Mutating a nanobody against a predicted transcriptional regulator

The target was a predicted transcriptional regulator from Paramagnetospirillum magneticum.

Target sequence: MITETFRLLGDPTRLKILLACLSEPKCVNDVASEVGITGSLTSHHLRLLRGARLVRAERQGRQIFYVAADSHVNAMLAEMVAHIRQPAEDEDDT

Starting nanobody, numbered sequentially like the target: QVQLQESGGGLVQAGGSLRLSCAASGNISSLNAMGWYRQAPGKEREFVAAILGKNLPVYADSVKGRFTISRDNAKNTVYLQMNSLKPEDTAVYYCASIVDDYWGQGTQVTVSS

Structure prediction before any mutation:
Amino acid sequence: MITETFRLLGDPTRLKILLACLSEPKCVNDVASEVGITGSLTSHHLRLLRGARLVRAERQGRQIFYVAADSHVNAMLAEMVAHIRQPAEDEDDT
Amino acid sequence: QVQLQESGGGLVQAGGSLRLSCAASGNISSLNAMGWYRQAPGKEREFVAAILGKNLPVYADSVKGRFTISRDNAKNTVYLQMNSLKPEDTAVYYCASIVDDYWGQGTQVTVSS
């Protein structure tokens, strides 16, 4: 369970999708526009994130909106960001 | 490709204030995870603040209560308001797109006692 969660977050596109849903509920098309990918790819990633309980779906009328599952997701991301101390290093020629 | 340009650094007396700006251009999808890092001479680069999503700020303990991160989505710009500055805050400050690992060139902040 936790291993799968970290594996899912290791994809840059999937992480951007989660971050797009962090502050407010968004439909698939709005997420796709914000991240700059197709609606079908966005739906695929959201299905994976929902299965890992990183996002939840809310039905509002005929539309489905996605948002971070709870405040624990927000706290986890915040702590990981605060932990990061060094960027990827440039490689010198040898 | 995201391009990041910092501005607003300078020399300020202890207790003073500065506001740093980071203008982002190019692909804007990275704006949901923007942050500030700093590096003093001879030290490792360290986290200062980040803004996640639209309005979730994250601060290092050493700056909490003194620094405020914000963003203006219309301008694709992230700000770091630095109040109650201390000599220990002296460093080169870097703006970063955290997910894509893009970095600005840095802006010098010098706090004299």

Every binding verdict here is a prediction drawn from a modelled interface, with structures and outcomes alike computed rather than measured.

The first variant combined p.Leu56Ile and p.Val58Ser in the binder's CDR2, where Leu56 had rested against target Asn74, and Val58 against target Ala78 and Ala82. Predicted binding held steady. Ile56 added target Leu22, while Ser58 gave up Ala82 but hydrogen-bonded to the Ala78 backbone. Gains and losses may have cancelled, and the starting design remained the parent sequence.

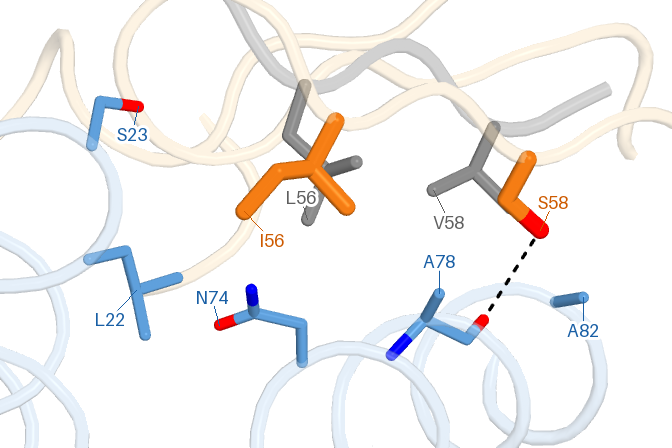
The p.Leu56Ile and p.Val58Ser sites near target Leu22, Asn74, Ala78 and Ala82, with old side chains gray, new ones orange and target residues blue. In every panel, a dashed line is a polar contact in that particular model; some don't hold up in repeat predictions, and the text doesn't count them.

In CDR1, p.Asn32Trp replaced an asparagine that touched target Leu19 and hydrogen-bonded to target Glu34. Neither parent nor variant emerged as the better predicted binder. Tryptophan lay against Leu19, Ala20 and Glu34 of the target and bonded to the Glu34 backbone, so there seemed to be room for the ring but little net benefit.

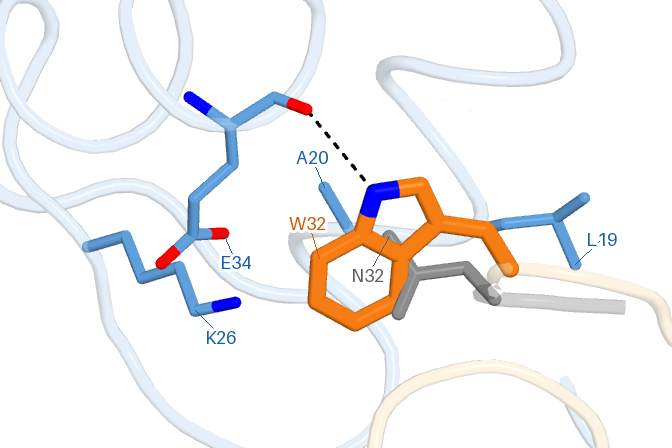
The p.Asn32Trp site with target Leu19, Ala20, Lys26 and Glu34.

Next, p.Leu56Glu put a negative charge in place of the leucine beside target Asn74. The computed verdict was reduced binding. The variant could not be placed reliably on the target, but a carboxylate is costly to strip of water and probably suited this partly nonpolar spot poorly.

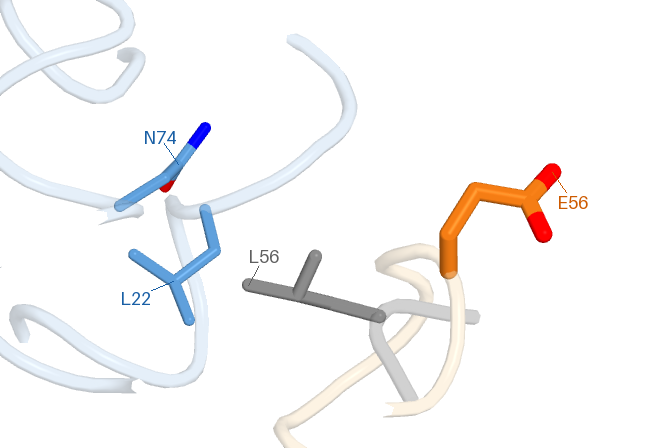
The p.Leu56Glu site with target Leu22 and Asn74.

The mutations p.Lys54Glu and p.Val99Phe came together. In CDR2, Lys54 had formed a salt bridge with target Glu24 and a backbone hydrogen bond with target Ser23; in CDR3, Val99 had leaned on target Leu15 and Lys16. The target was predicted to find this variant a looser partner. No dependable pose emerged. Repulsion from Glu24 and crowding by the phenyl ring were both plausible causes.

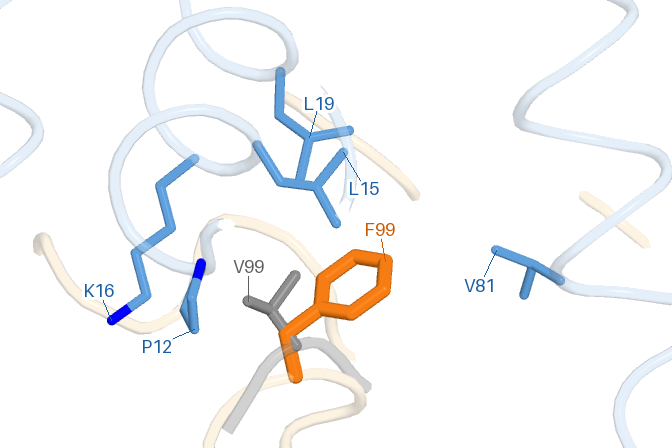
The p.Val99Phe site with target Pro12, Leu15, Lys16, Leu19 and Val81.

On its own, p.Lys54Tyr replaced the lysine that engaged target Ser23 and Glu24. The mutation preserved predicted binding. Tyrosine simply lay against Ser23, suggesting that the salt bridge was replaceable, as exposed ion pairs competing with water often are.

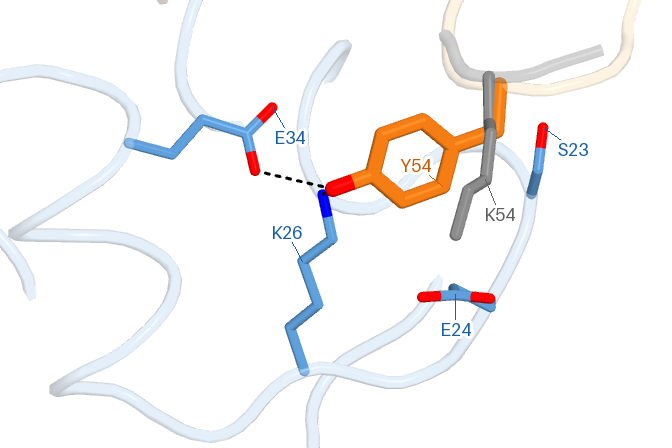
The p.Lys54Tyr site with target Ser23, Glu24, Lys26 and Glu34.

With p.Val99Ile, the side chain touching target Leu15 and Lys16 grew by one carbon. Computed binding stayed level. Isoleucine kept those contacts and reached target Leu19, apparently fitting without adding much. The parent sequence was still the starting design.

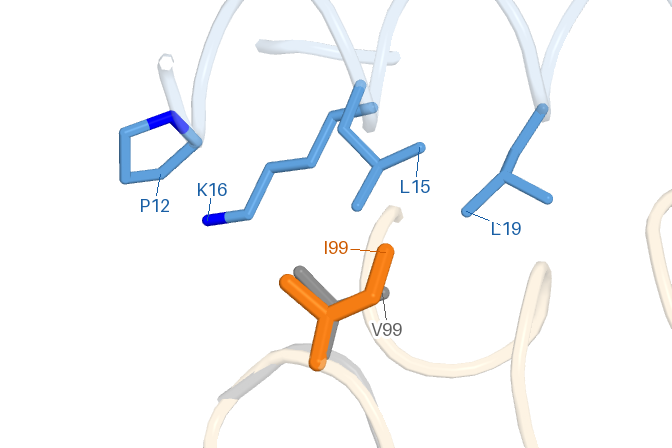
The p.Val99Ile site with target Pro12, Leu15, Lys16 and Leu19.

Another variant paired p.Leu52Gln with p.Asp101Leu. Leu52 of CDR2 had nestled among target Leu19, Leu77 and Val81, whereas Asp101 of CDR3 only grazed target Pro87. Of the two designs, the parent was by far the better predicted binder. The variant had no trustworthy pose. Burying a polar amide among hydrophobic helix residues seemed the likelier cause, although neither mutation was tested alone.

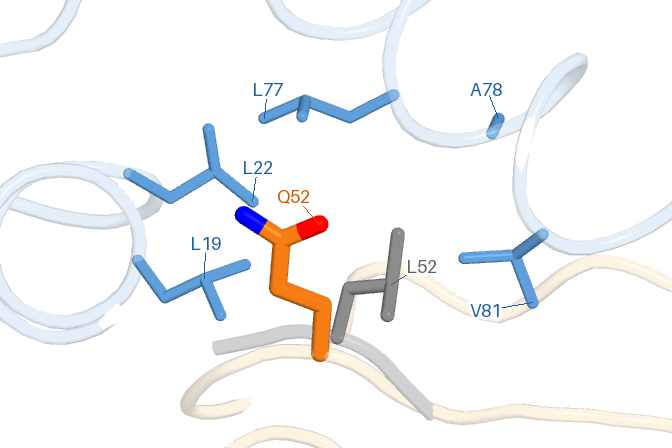
The p.Leu52Gln site, with the variant laid onto the earlier pose, near target Leu19, Leu22, Leu77, Ala78 and Val81.

The pair p.Val58Phe and p.Val99Phe enlarged two valines, the first touching target Ala78 and Ala82, the second target Leu15 and Lys16. The prediction was reduced binding. Phe58 retained only Ala78, and Phe99 traded Lys16 for Leu19. Binder Tyr37 gained hydrogen bonds to the target backbone, but binder Ser29 and Asn55 lost their contacts. One or both rings may have nudged the nanobody out of position.

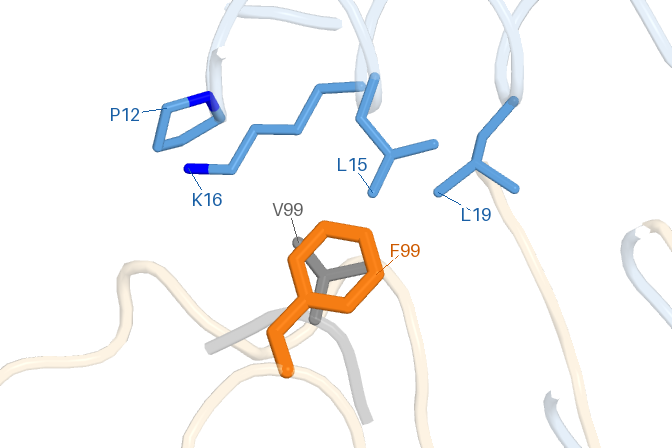
The p.Val99Phe site with target Pro12, Leu15, Lys16 and Leu19.

In CDR2, p.Leu52Asn and p.Leu56Arg replaced the leucines facing the target's Leu19, Leu77 and Val81 patch and its Asn74, respectively. The variant was predicted to be a far looser partner, and its placement was uncertain. Losing hydrophobic burial at position 52 could explain this, though the charge at 56 may have contributed.

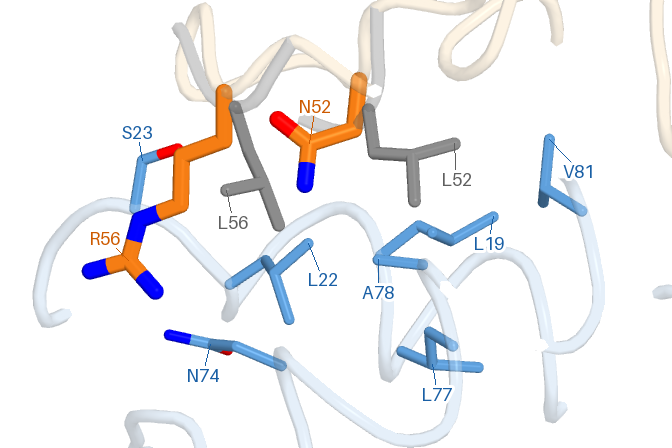
The p.Leu52Asn and p.Leu56Arg sites, with the variant laid onto the earlier pose, near target Leu19, Leu22, Asn74, Leu77 and Val81.

The single mutation p.Asn32Leu revisited the asparagine that touched target Leu19 and bonded to target Glu34. It tightened predicted binding. Leucine gave up the hydrogen bond and settled against target Lys16, Leu19 and Ala20, while binder Ser29 gained a hydrogen bond to Lys16. A compact aliphatic group probably matched this helix face, including the lysine's hydrocarbon stem, better than an amide or a bulky tryptophan. This variant became the parent sequence.

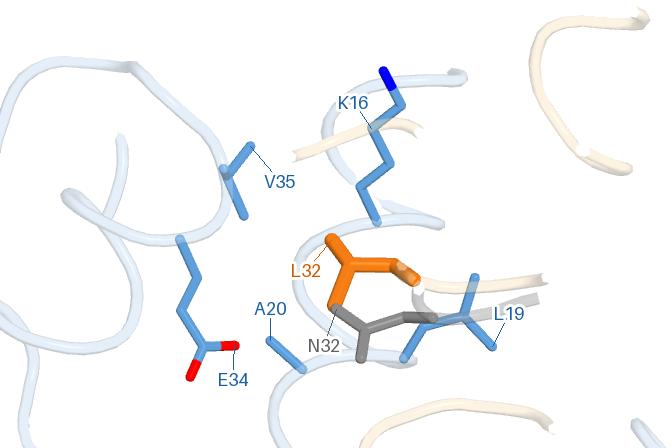
The p.Asn32Leu site with target Lys16, Leu19, Ala20, Glu34 and Val35.

On that background came p.Ser29Tyr and p.Lys54Asn. Ser29 of CDR1 had bonded to target Lys16 and touched target Val35, and Lys54 had paired with target Glu24. Computed binding worsened. Tyr29 left Lys16 to lie against target Glu34 and Val35, while Asn54 hydrogen-bonded to Glu24. Since position 54 had earlier tolerated tyrosine, the lost Lys16 bond was the stronger suspect, though an unproven one.

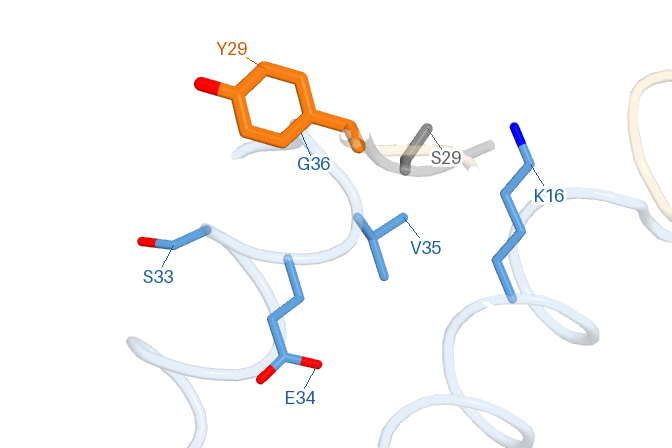
The p.Ser29Tyr site with target Lys16, Ser33, Glu34, Val35 and Gly36.

The mutations p.Ser29Asn and p.Leu52Arg altered that same serine beside target Lys16 and Val35, along with the leucine now resting on target Leu77 and Val81. The parent was the better predicted binder by a wide margin. No reliable pose was found. Arginine would bring charge into a hydrophobic patch, although Asn29 could have shared the blame.

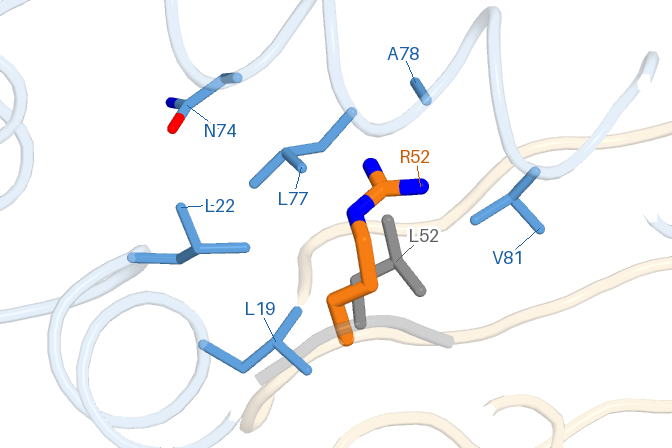
The p.Leu52Arg site, with the variant laid onto the earlier pose, near target Leu19, Leu22, Leu77, Ala78 and Val81.

In CDR3, p.Ile98Thr and p.Asp100Val changed an isoleucine lying against target Arg85 and an aspartate salt-bridged to target Lys16. The modelled verdict was weaker binding. Thr98 merely brushed target Val81, Val100 found no lasting partner, and binder Val99 slipped off target Leu15. Gains at binder Tyr37 and Leu52 apparently could not offset the lost packing and charge pairing.

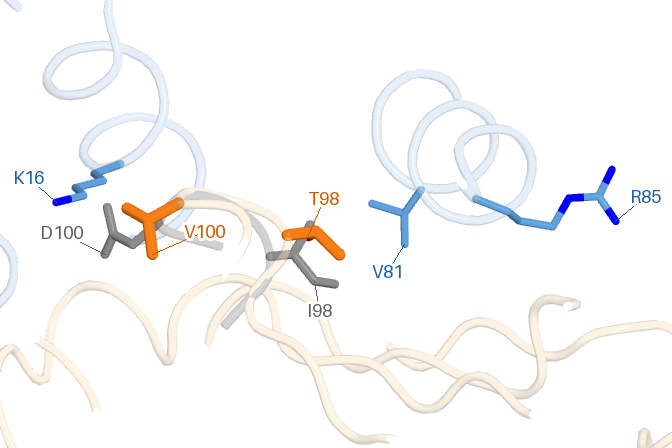
The p.Ile98Thr and p.Asp100Val sites with target Lys16, Val81 and Arg85.

Next came p.Leu56Tyr with p.Asp101Asn. Leu56 had touched target Asn74, and Asp101 had only skimmed target Arg85. The target was expected to find this variant a tighter partner. Tyr56 spanned target Leu22 and Asn74, binder Leu52 picked up target Leu19 and Leu22, and Asn101 stayed at the fringe, near target Gln86 and Pro87. Broader packing by CDR2 was a plausible reason, but removing the aspartate's charge may also have mattered. Both mutations passed into the parent sequence.

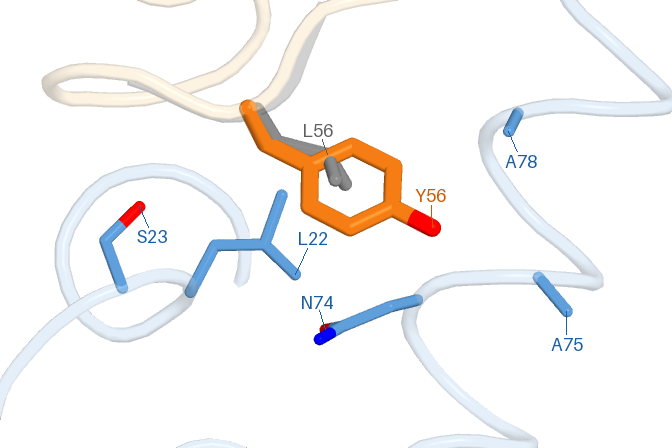
The p.Leu56Tyr site with target Leu22, Ser23, Asn74, Ala75 and Ala78.

The mutation p.Leu52Phe enlarged the leucine now surrounded by target Leu19, Leu22, Leu77 and Val81. It loosened predicted binding. Phenylalanine kept all those neighbours and added target Ala78, and binder Ala33 and Tyr37 gained contacts too. The contacts therefore did not explain the decline; perhaps the rigid ring fitted only with strain.

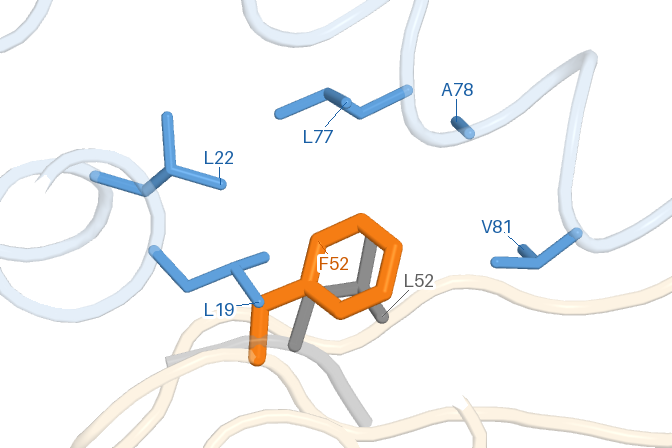
The p.Leu52Phe site with target Leu19, Leu22, Leu77, Ala78 and Val81.

Together, p.Tyr56Phe and p.Asp100Ser removed the hydroxyl from the ring touching target Leu22 and Asn74, and the charge paired with target Lys16. Predicted binding declined. Phe56 held only Asn74, and Ser100 made no persistent contact. Either loss could have been responsible, but this echoed the earlier decline when Asp100 was replaced.

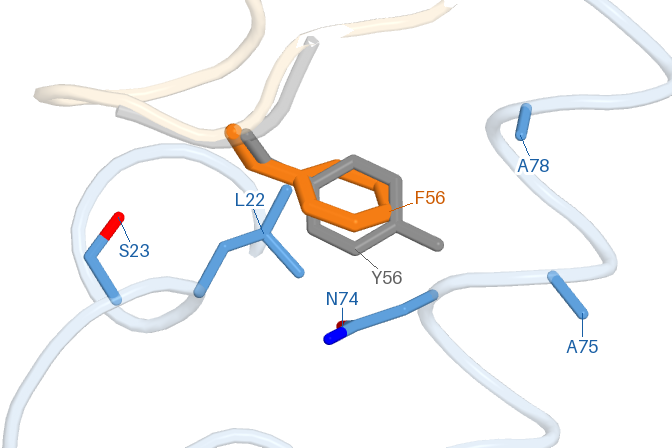
The p.Tyr56Phe site with target Leu22, Ser23, Asn74, Ala75 and Ala78.

The pair p.Ser30Asn and p.Asn55Ile changed a CDR1 serine that scarcely reached target Lys16 and a CDR2 asparagine hydrogen-bonded to target Ser23. The parent was the better predicted binder of the two. Asn30 bonded to the backbone of target Val35, and binder Lys54 gained a salt bridge with target Glu34. However, Ile55 could only lean on Ser23, and binder Ser29 lost both Lys16 and Val35. The new polar contacts seemingly displaced more useful ones.

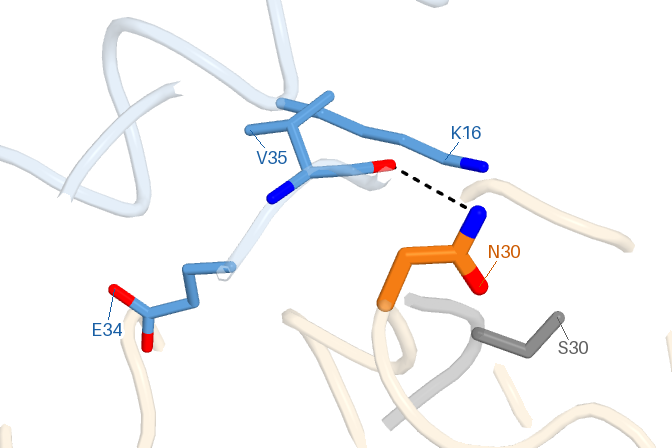
The p.Ser30Asn site, with the old binder laid onto the new pose, near target Lys16, Glu34 and Val35.

The mutations p.Leu32Glu and p.Leu52Phe replaced the leucine on target Lys16, Leu19 and Ala20 and the one amid target Leu19, Leu22, Leu77 and Val81. The computed verdict was greatly reduced binding, with no credible pose. Because p.Leu52Phe alone had cost less, glutamate probably deepened the loss by bringing charge against a largely nonpolar surface near target Glu34.

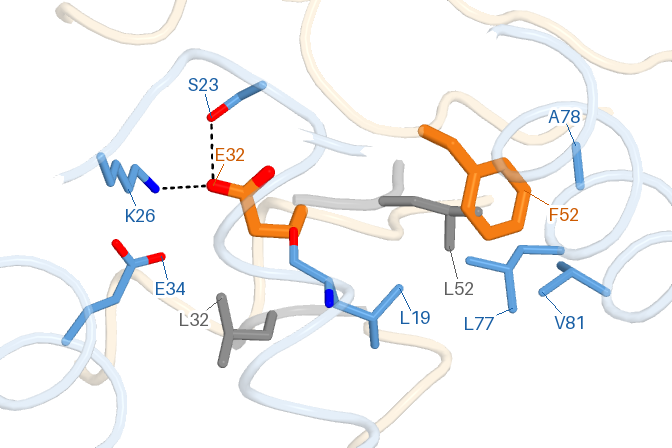
The p.Leu32Glu and p.Leu52Phe sites with target Leu19, Glu34, Leu77, Ala78 and Val81.

The best design overall carried p.Asn32Leu, p.Leu56Tyr and p.Asp101Asn. It was predicted to bind far better than the starting nanobody, with moderate confidence in its modelled interface.

Final sequence: QVQLQESGGGLVQAGGSLRLSCAASGNISSLLAMGWYRQAPGKEREFVAAILGKNYPVYADSVKGRFTISRDNAKNTVYLQMNSLKPEDTAVYYCASIVDNYWGQGTQVTVSS

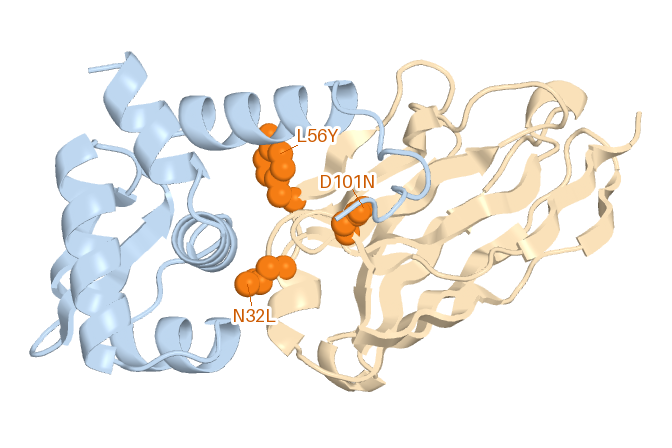
The whole final complex, with the target pale blue, the binder pale orange and side chains that differ from the start as orange spheres.

The predictions favored a binder that covered the target's hydrophobic helix faces with closely fitting side chains. Leucine suited binder position 32, against target Lys16, Leu19 and Ala20, and position 52, against target Leu19, Leu22, Leu77 and Val81. Tyrosine at 56, over target Leu22 and Asn74, was favored in company with Asn101. Valine or isoleucine served at 99, beside target Leu15 and Lys16, while binder Phe47 and Val58 covered target Val81, Ala82 and Ala78.

Around that core, the predictions favored keeping binder Ser29 and Asp100 as polar partners for target Lys16, and binder Asn55 for target Ser23, although these were only ever mutated in pairs. Binder Lys54 appeared more negotiable. They disfavored variants with polar, charged or aromatic residues at 52, charge at 56, glutamate at 32 or 54, or phenylalanine at 99. Of these, only Phe52 and Glu56 were tested alone, and Phe52 showed that touching more of the target did not guarantee better predicted binding.